A nanobody against ribosome maturation factor RimP

The target is RimP from Spirochaetia: MLQTGIQQNELFAEYAPLLEALGITLVDISRVDHGLTVGISIIIMTKDHEVSIAECSKVYKLVYPRMEMKLGERDLQLEVSTPGLQRTMRDYYEFSLYTGKRVRIYDTGYAQWVSGVIESSDDKSITLTSAQIGDSTEIVESMVVDFSKIQKAKLDYRWEDNSHGN

The starting nanobody is: QVQLVESGGGLVQAGGSLRLSCAASGFTYPIAWQWWYRQAPGKEREWVAAINVETGKTWYADSVKGRFTISRDNAKNTVYLQMNSLKPEDTAVYYCNVLEIDEDGEVSDYWGQGTQVTVSA

A model of the two together, with the target as the first chain:
């Protein structure tokens, strides 16, 4: 099952507005402690272009000292990245970030993977268009899937859907 | 010279109120965002609140939500933190933080020297 409440997570709540100041959307942030090393993973995106190396660098330079000040003698390993083409989503919040992108969800009602384009998302459900249930060749023009029915979700990049064409 | 000056800290009994100020001066480019952080003795520094001074949007850490209010005075280039219903765990040095973003998009990160808030039981 995907999680809820990432926007209330301490790290997320702190850094989302900070990144917004740079025009950058926080997708996910996580911390893993390994003795004297603290690993922080930050996943970012932008609304209207691909994230540049310069944007990743700005985020890194802004976040690193804030984290380091918290750690005392512990070493920080900070990674800033973008969502992968087939990212497994962690929180239902992410659906609101991916409007217009194809997603693949495991629907517990159908007991099948369902692929479709996210038309919209609210706090309880998503609306998929051009949906395909399991291996069926039939296209469902529009369907609403309640979050309670979604066990797993992934970005569903397809080469044939790429703007470059074939 | 760029300066951030916090003021308004002090000693207060639990349940009391304080208003902190952060005055910014000497910046070349407009300051659109301001943050408050705090650090108690022996603890990690933690974020408290943020404001976009252009839109008026605000954000708060869960530990202060409903008790603290961040606000701005556009005429004075000053941001305030109104702290009500203070608890001993609010005892900390409070820091103002701003970002300056130049015409090329380069980010400079500025911190004040802090103001002490002490809440007695």
């Amino acid at each position: 099952m995907l999680q809820t409440g990432i926007q209330q997570n301490e790290l997320f709540a702190e850094y989302a507005p900070l990144l917004e100041a740079l025009g950058i959307t926080l997708v996910d942030i996580s911390r893993v402690d390994h003795g004297l090393t603290v690993g922080i993973s930050i996943i970012i995106m932008t609304k209207d272009h691909e994230v540049s190396i310069a944007e990743c660098s700005k985020v890194y330079k802004l976040v690193y000292p804030r984290m380091e000040m918290k750690l005392g003698e512990r070493d920080l390993q900070l990674e800033v990245s973008t969502p992968g083409l087939q990212r497994t989503m962690r929180d239902y919040y992410e659906f609101s970030l991916y409007t217009g992108k194809r997603v693949r969800i495991y629907d517990t009602g159908y007991a099948q993977w369902v692929s479709g384009v996210i038309e919209s998302s609210d706090d309880k459900s998503i609306t998929l268009t051009s949906a395909q249930i399991g291996d069926s060749t039939e296209i469902v023009e529009s369907m609403v899937v309640d979050f309670s029915k979604i066990q797993k979700a992934k970005l569903d990049y397809r080469w044939e859907d790429n703007s470059h064409g074939n | 010279q760029v300066q951030l000056v916090e003021s308004g800290g002090g000693l207060v009994q639990a349940g009391g109120s304080l208003r902190l100020s952060c005055a910014a001066s000497g910046f070349t480019y407009p300051i659109a965002w301001q943050w408050w952080y705090r650090q108690a003795p022996g603890k990690e520094r933690e974020w408290v609140a943020a404001i976009n001074v252009e839109t008026g949007k605000t954000w708060y850490a869960d530990s202060v939500k409903g008790r603290f209010t961040i606000s701005r005075d556009n005429a004075k280039n000053t941001v305030y933190l109104q702290m009500n219903s203070l608890k001993p765990e609010d005892t900390a040095v409070y820091y103002c933080n701003v970002l300056e973003i130049d015409e090329d998009g380069e980010v400079s990160d500025y911190w004040g020297q802090g103001t002490q808030v002490t809440v007695s039981a």

The site is mostly helical. Target residues P17, L18, A21, L22 and L62 form a nonpolar patch, accompanied by the charged E14, K58, K61 and R66. The nanobody meets this surface with its three CDR loops and with framework residues such as Y37 and W47.

All structures and binding effects described here come from computation and would have to be confirmed by experiment. Numbering is sequential along each chain and follows no antibody scheme. Every substitution is in the nanobody, and each mutant is compared with the template, the best design up to that point.

The first mutant combines E54P in CDR2 with L99T in CDR3. E54 has no steady contact with the target, while L99 rests against target L62. The pair is predicted to improve binding and becomes the template. P54 also lacks a steady contact, but T99 hydrogen-bonds to target R66, which loses its bond to nanobody N97. Nanobody W33 gains contact with target L18, and W35 and Y37 with target E14. A small hydroxyl side chain may suit the arginine's surroundings, although the proline could also contribute by stiffening its loop.

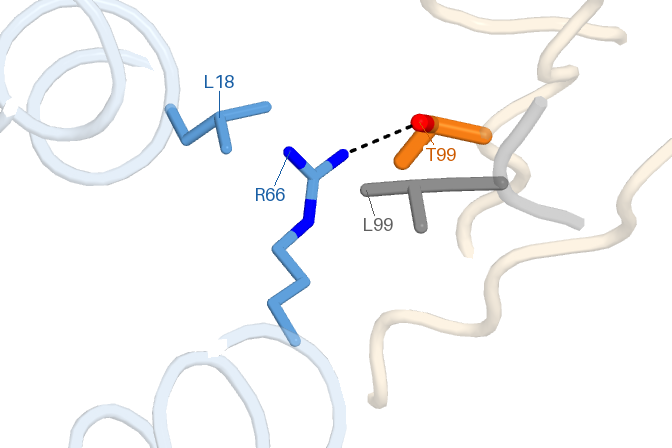
L99T near target L18 and R66, with the earlier nanobody overlaid on the new pose, the old side chain gray, the new one orange and target residues blue. Only one of the repeated predictions is pictured each time, with dashes for its possible hydrogen bonds; the discussion ignores those that don't recur across predictions.

G105K and V107P both alter CDR3. G105 only grazes target L22 and K58, and V107 lies against target L22 and L62. This mutant is expected to be a stronger binder, and both substitutions are kept. The backbone of K105 hydrogen-bonds to target K58, and P107 fits against target K58, K61 and L62. Nanobody T99 and I101 also gain contacts with the target's leucines. Replacing glycine and adding proline both restrict the backbone, which may hold the loop in a shape that fits the site.

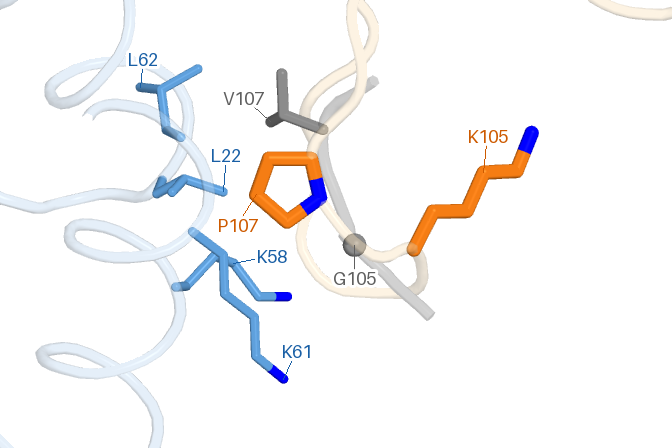
G105K and V107P with target L22, K58, K61 and L62.

T99G and P107V remove the threonine that touches target L18 and bonds to R66, and the proline that meets target K58, K61 and L62. Together they are predicted to impair binding severely, and the template stands. The mutant cannot be placed reliably on the target, so its contacts are unknown. Glycine may leave a gap and loosen CDR3, but its effect is not separated from that of the valine.

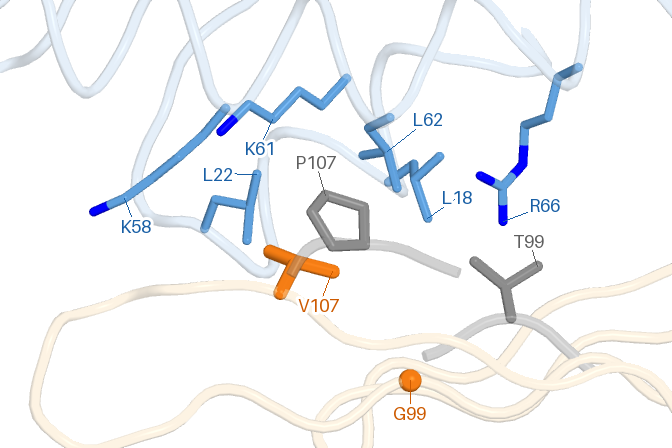
T99G and P107V with target L18, L22, K58, K61, L62 and R66.

D102F and E106Q replace two acidic CDR3 residues. The backbone of D102 hydrogen-bonds to target K58, and E106 forms a salt bridge with target K61. The mutant is expected to be a weaker binder and is set aside. F102 merely brushes target L22 and K58, Q106 touches K61 without pairing charges, and nanobody K105 loses its backbone bond to K58. The target's lysines probably favor an acidic loop, and the new ring offers little in exchange.

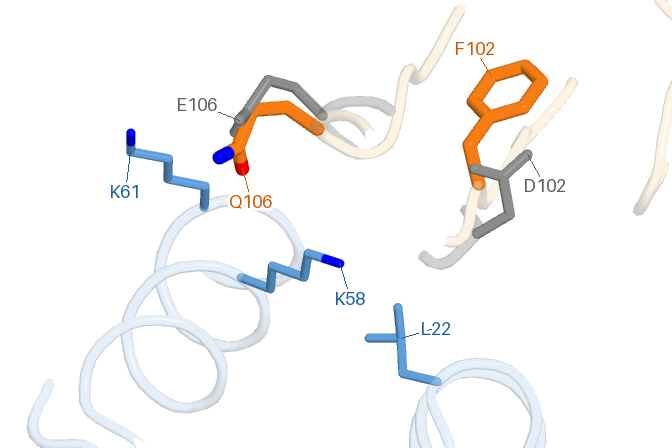
D102F and E106Q with target L22, K58 and K61.

I101M and P107A change the nonpolar face of CDR3, where I101 touches target L18, L22 and L62 and P107 touches target K58, K61 and L62. A much weaker binder is expected, so neither is adopted. M101 retains only L22, and A107 scarcely reaches L62. The likely cost is poorer coverage of the leucine patch by a flexible methionine and a short alanine.

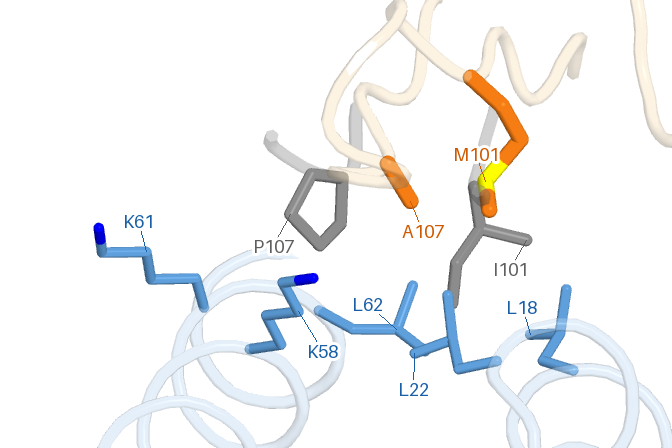
I101M and P107A with target L18, L22, K58, K61 and L62.

P107V is next paired with D109E, also in CDR3. The proline sits against target K58, K61 and L62, and D109 forms a salt bridge with target R66. The pair is predicted to impair binding greatly and is dropped. No dependable model of the complex emerges. Glutamate keeps the charge but adds a methylene group, so one possibility is that the space beside R66 suits only the shorter acid.

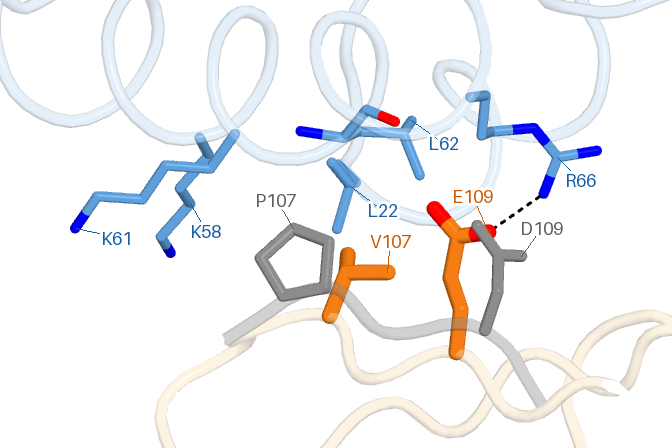
P107V and D109E with target L22, K58, K61, L62 and R66.

W35H in CDR1 comes with E103W in CDR3. W35 lies against target E14 and L18, while the backbone of E103 bonds to target K58. This mutant is expected to be a far weaker binder, leaving the template unchanged. Its position on the target is uncertain. Histidine may cover L18 poorly, or a bulky tryptophan may disturb the loop near K58.

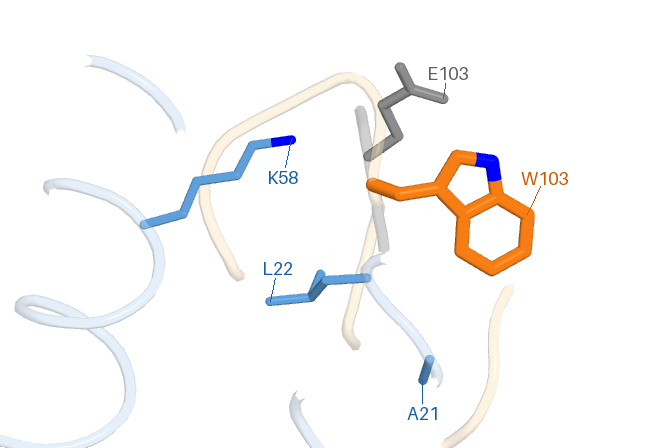
E103W with target A21, L22 and K58.

P30E and W33F both lie in CDR1. P30 makes no lasting target contact, and W33 rests on target P17 and L18. These substitutions are predicted to improve binding, and the mutant becomes the template. E30 likewise has no steady partner, while F33 touches target A21 as well as P17 and L18. Nanobody I31 also reaches A21, and nanobody W59 hydrogen-bonds to the backbone of target A13. The smaller ring may let CDR1 settle against the helix, though removing the proline could help too.

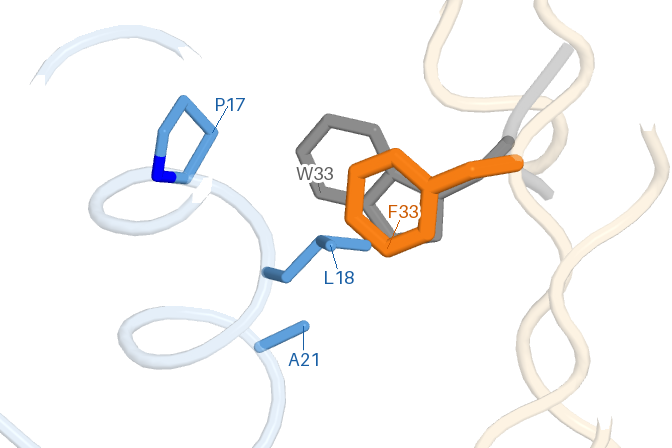
W33F with target P17, L18 and A21.

N97D and D109N move a negative charge within CDR3. N97 makes only glancing contact with target R66, whereas D109 forms a salt bridge with it. Predicted binding is essentially unchanged, and the template is retained. D97 now supplies the salt bridge, and N109 hydrogen-bonds to the same arginine. The substitutions seem to compensate, suggesting that R66 can take its countercharge from either position.

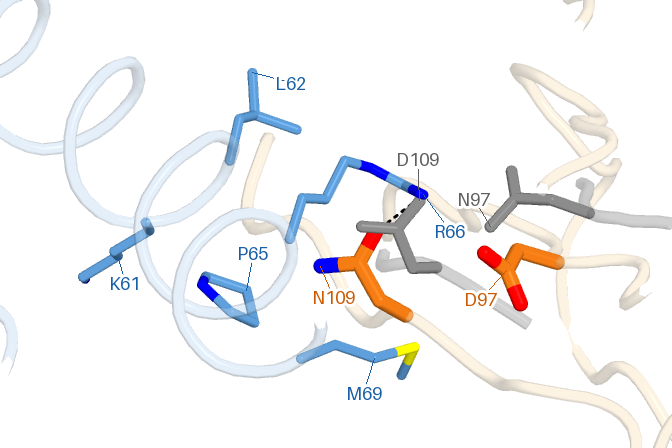
N97D and D109N with target K61, L62, P65, R66 and M69.

E103L and D109G replace one residue whose backbone bonds to target K58 and another that pairs with target R66. They are predicted to impair binding sharply and are not kept. The nanobody shifts on the target, and neither new residue makes a steady contact. Losing attachments to both basic residues plausibly unseats CDR3.

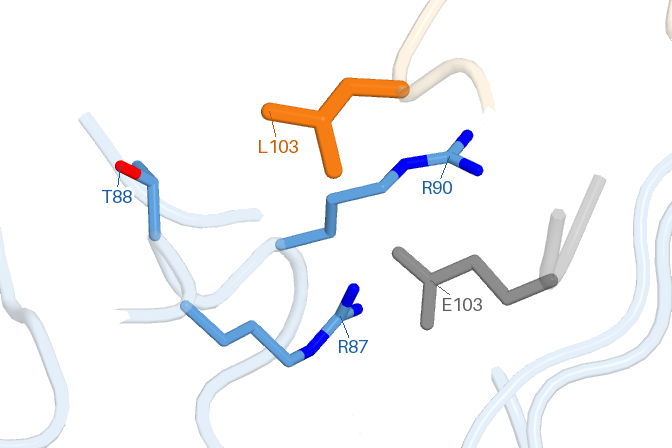
E103L with target R87, T88 and R90, the earlier nanobody overlaid on the new pose.

Another mutant joins F33L to D109E. F33 covers target P17, L18 and A21, and D109 pairs with target R66. The result is expected to be a much weaker binder, and the template stays. L33 keeps L18 and A21 but loses P17, while E109 preserves the salt bridge. These modest contact changes do not fully explain so large an effect. Both mutants containing D109E fare badly, which casts suspicion on the longer acid without isolating it.

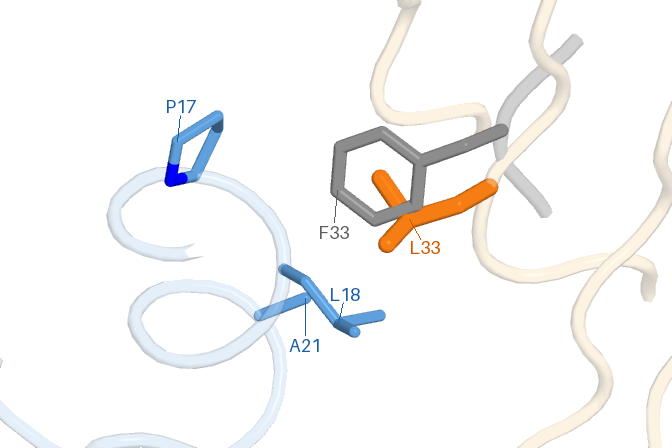
F33L with target P17, L18 and A21.

T99V and P107V place valine at two CDR3 positions. T99 touches target L18 and bonds to R66, and P107 meets target K58, K61 and L62. The mutant is expected to bind about as well as the template, which it does not replace. V99 keeps L18 without the hydrogen bond, and V107 lies against target L22 and L62. A small branched side chain at 99 may therefore matter more than the hydroxyl, and glycine becomes the likelier cause of the earlier loss with T99G and P107V.

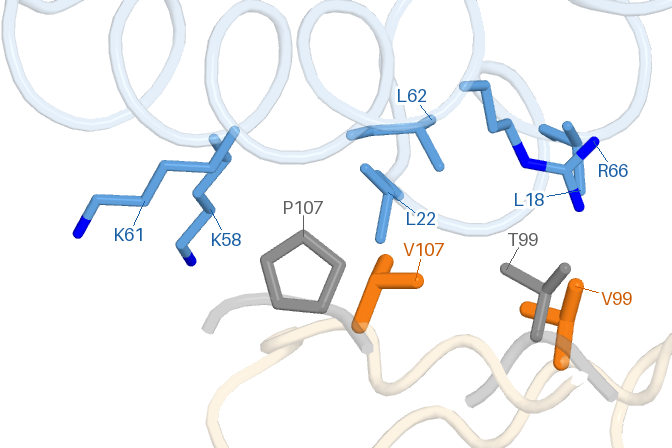
T99V and P107V with target L18, L22, K58, K61, L62 and R66.

W35A and D109Y remove one aromatic side chain and introduce another. In this template W35 touches target E14, L18 and R66, and D109 pairs with R66. The combination is predicted to impair binding severely and is discarded. A35 has no steady contact, and Y109 rests on target P65 instead of R66. The lost ring surface and the lost salt bridge could each account for the decline.

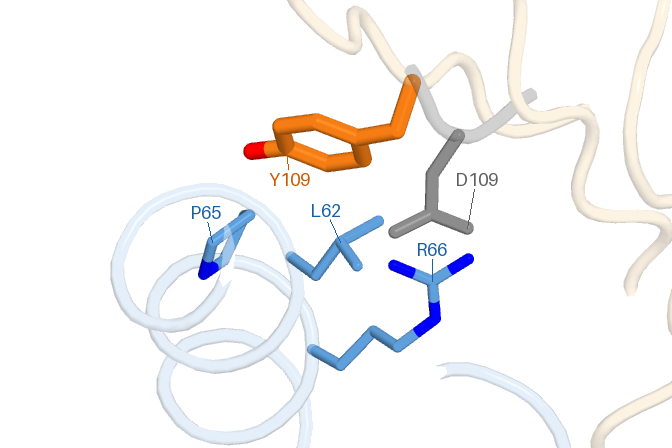
D109Y with target L62, P65 and R66.

F33W and P107Y enlarge the residue over target P17, L18 and A21 and the one against target K58, K61 and L62. Little change in binding is predicted, so the template holds. W33 gives up A21, while Y107 touches target L18, L22 and L62 and hydrogen-bonds to the backbone of L18. There appears to be room for a large side chain at 107, whose new contacts may offset those lost in CDR1.

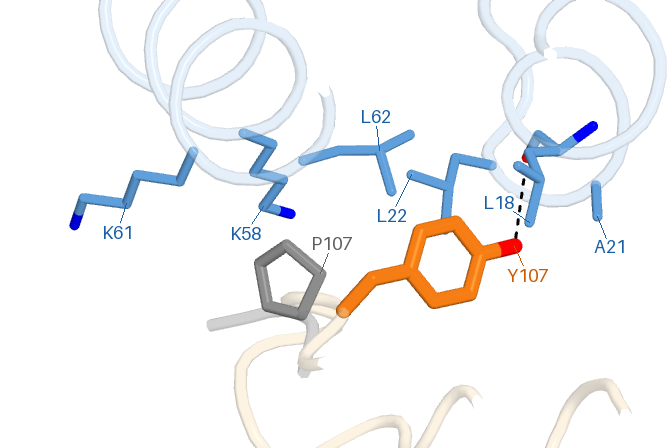
P107Y with target L18, A21, L22, K58, K61 and L62.

P54A and P107V replace two prolines, the first without a steady target contact and the second against target K58, K61 and L62. The mutant is expected to be a comparable binder and is not carried forward. A54 finds no steady partner, and V107 again meets target L22 and L62. Neither proline seems essential in this template.

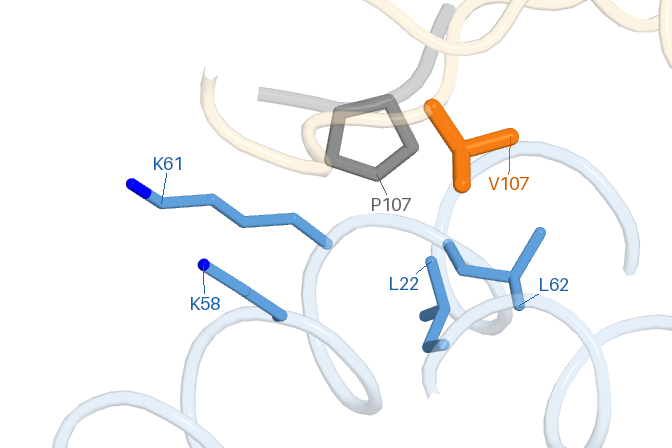
P107V with target L22, K58, K61 and L62.

The best design overall carries P30E, W33F, E54P, L99T, G105K and V107P. It is expected to be a far stronger binder than the starting nanobody, and its interface is modelled with confidence. Its sequence is: QVQLVESGGGLVQAGGSLRLSCAASGFTYEIAFQWWYRQAPGKEREWVAAINVPTGKTWYADSVKGRFTISRDNAKNTVYLQMNSLKPEDTAVYYCNVTEIDEDKEPSDYWGQGTQVTVSA

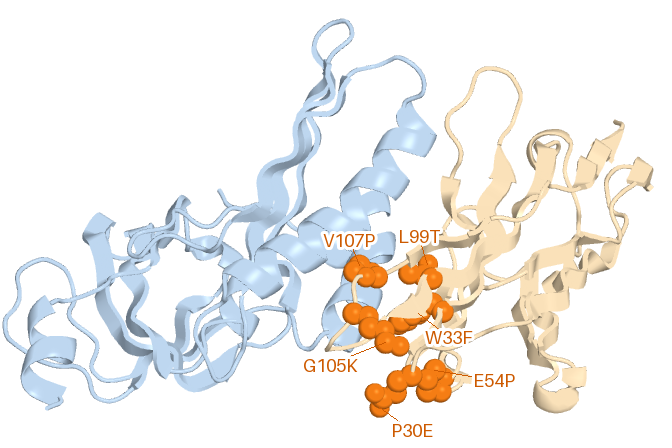
The final complex, with the target pale blue, the nanobody pale orange and the side chains that differ from the start as orange spheres.

The predictions favor a nanobody that covers the target's nonpolar patch and engages the basic residues beside it. The cover comes from aromatic residues at nanobody positions 33 and 35, threonine or valine at 99, isoleucine at 101, and proline, valine or tyrosine at 107. Nanobody Y37, W47 and W59 add packing and hydrogen bonds, though they are never varied. Target R66 is best served by an aspartate at nanobody position 109, or at 97 with asparagine at 109. Target K61 pairs with nanobody E106, and target K58 bonds to the CDR3 backbone at 102 and 103.

Because the substitutions come in pairs, individual liabilities remain inferences. The predictions nevertheless argue against shrinking nanobody W35, against leucine at 33, glycine at 99, methionine at 101 or alanine at 107, against glutamate, glycine or tyrosine at 109, and against trading the acids at 102 and 103 for bulky nonpolar side chains.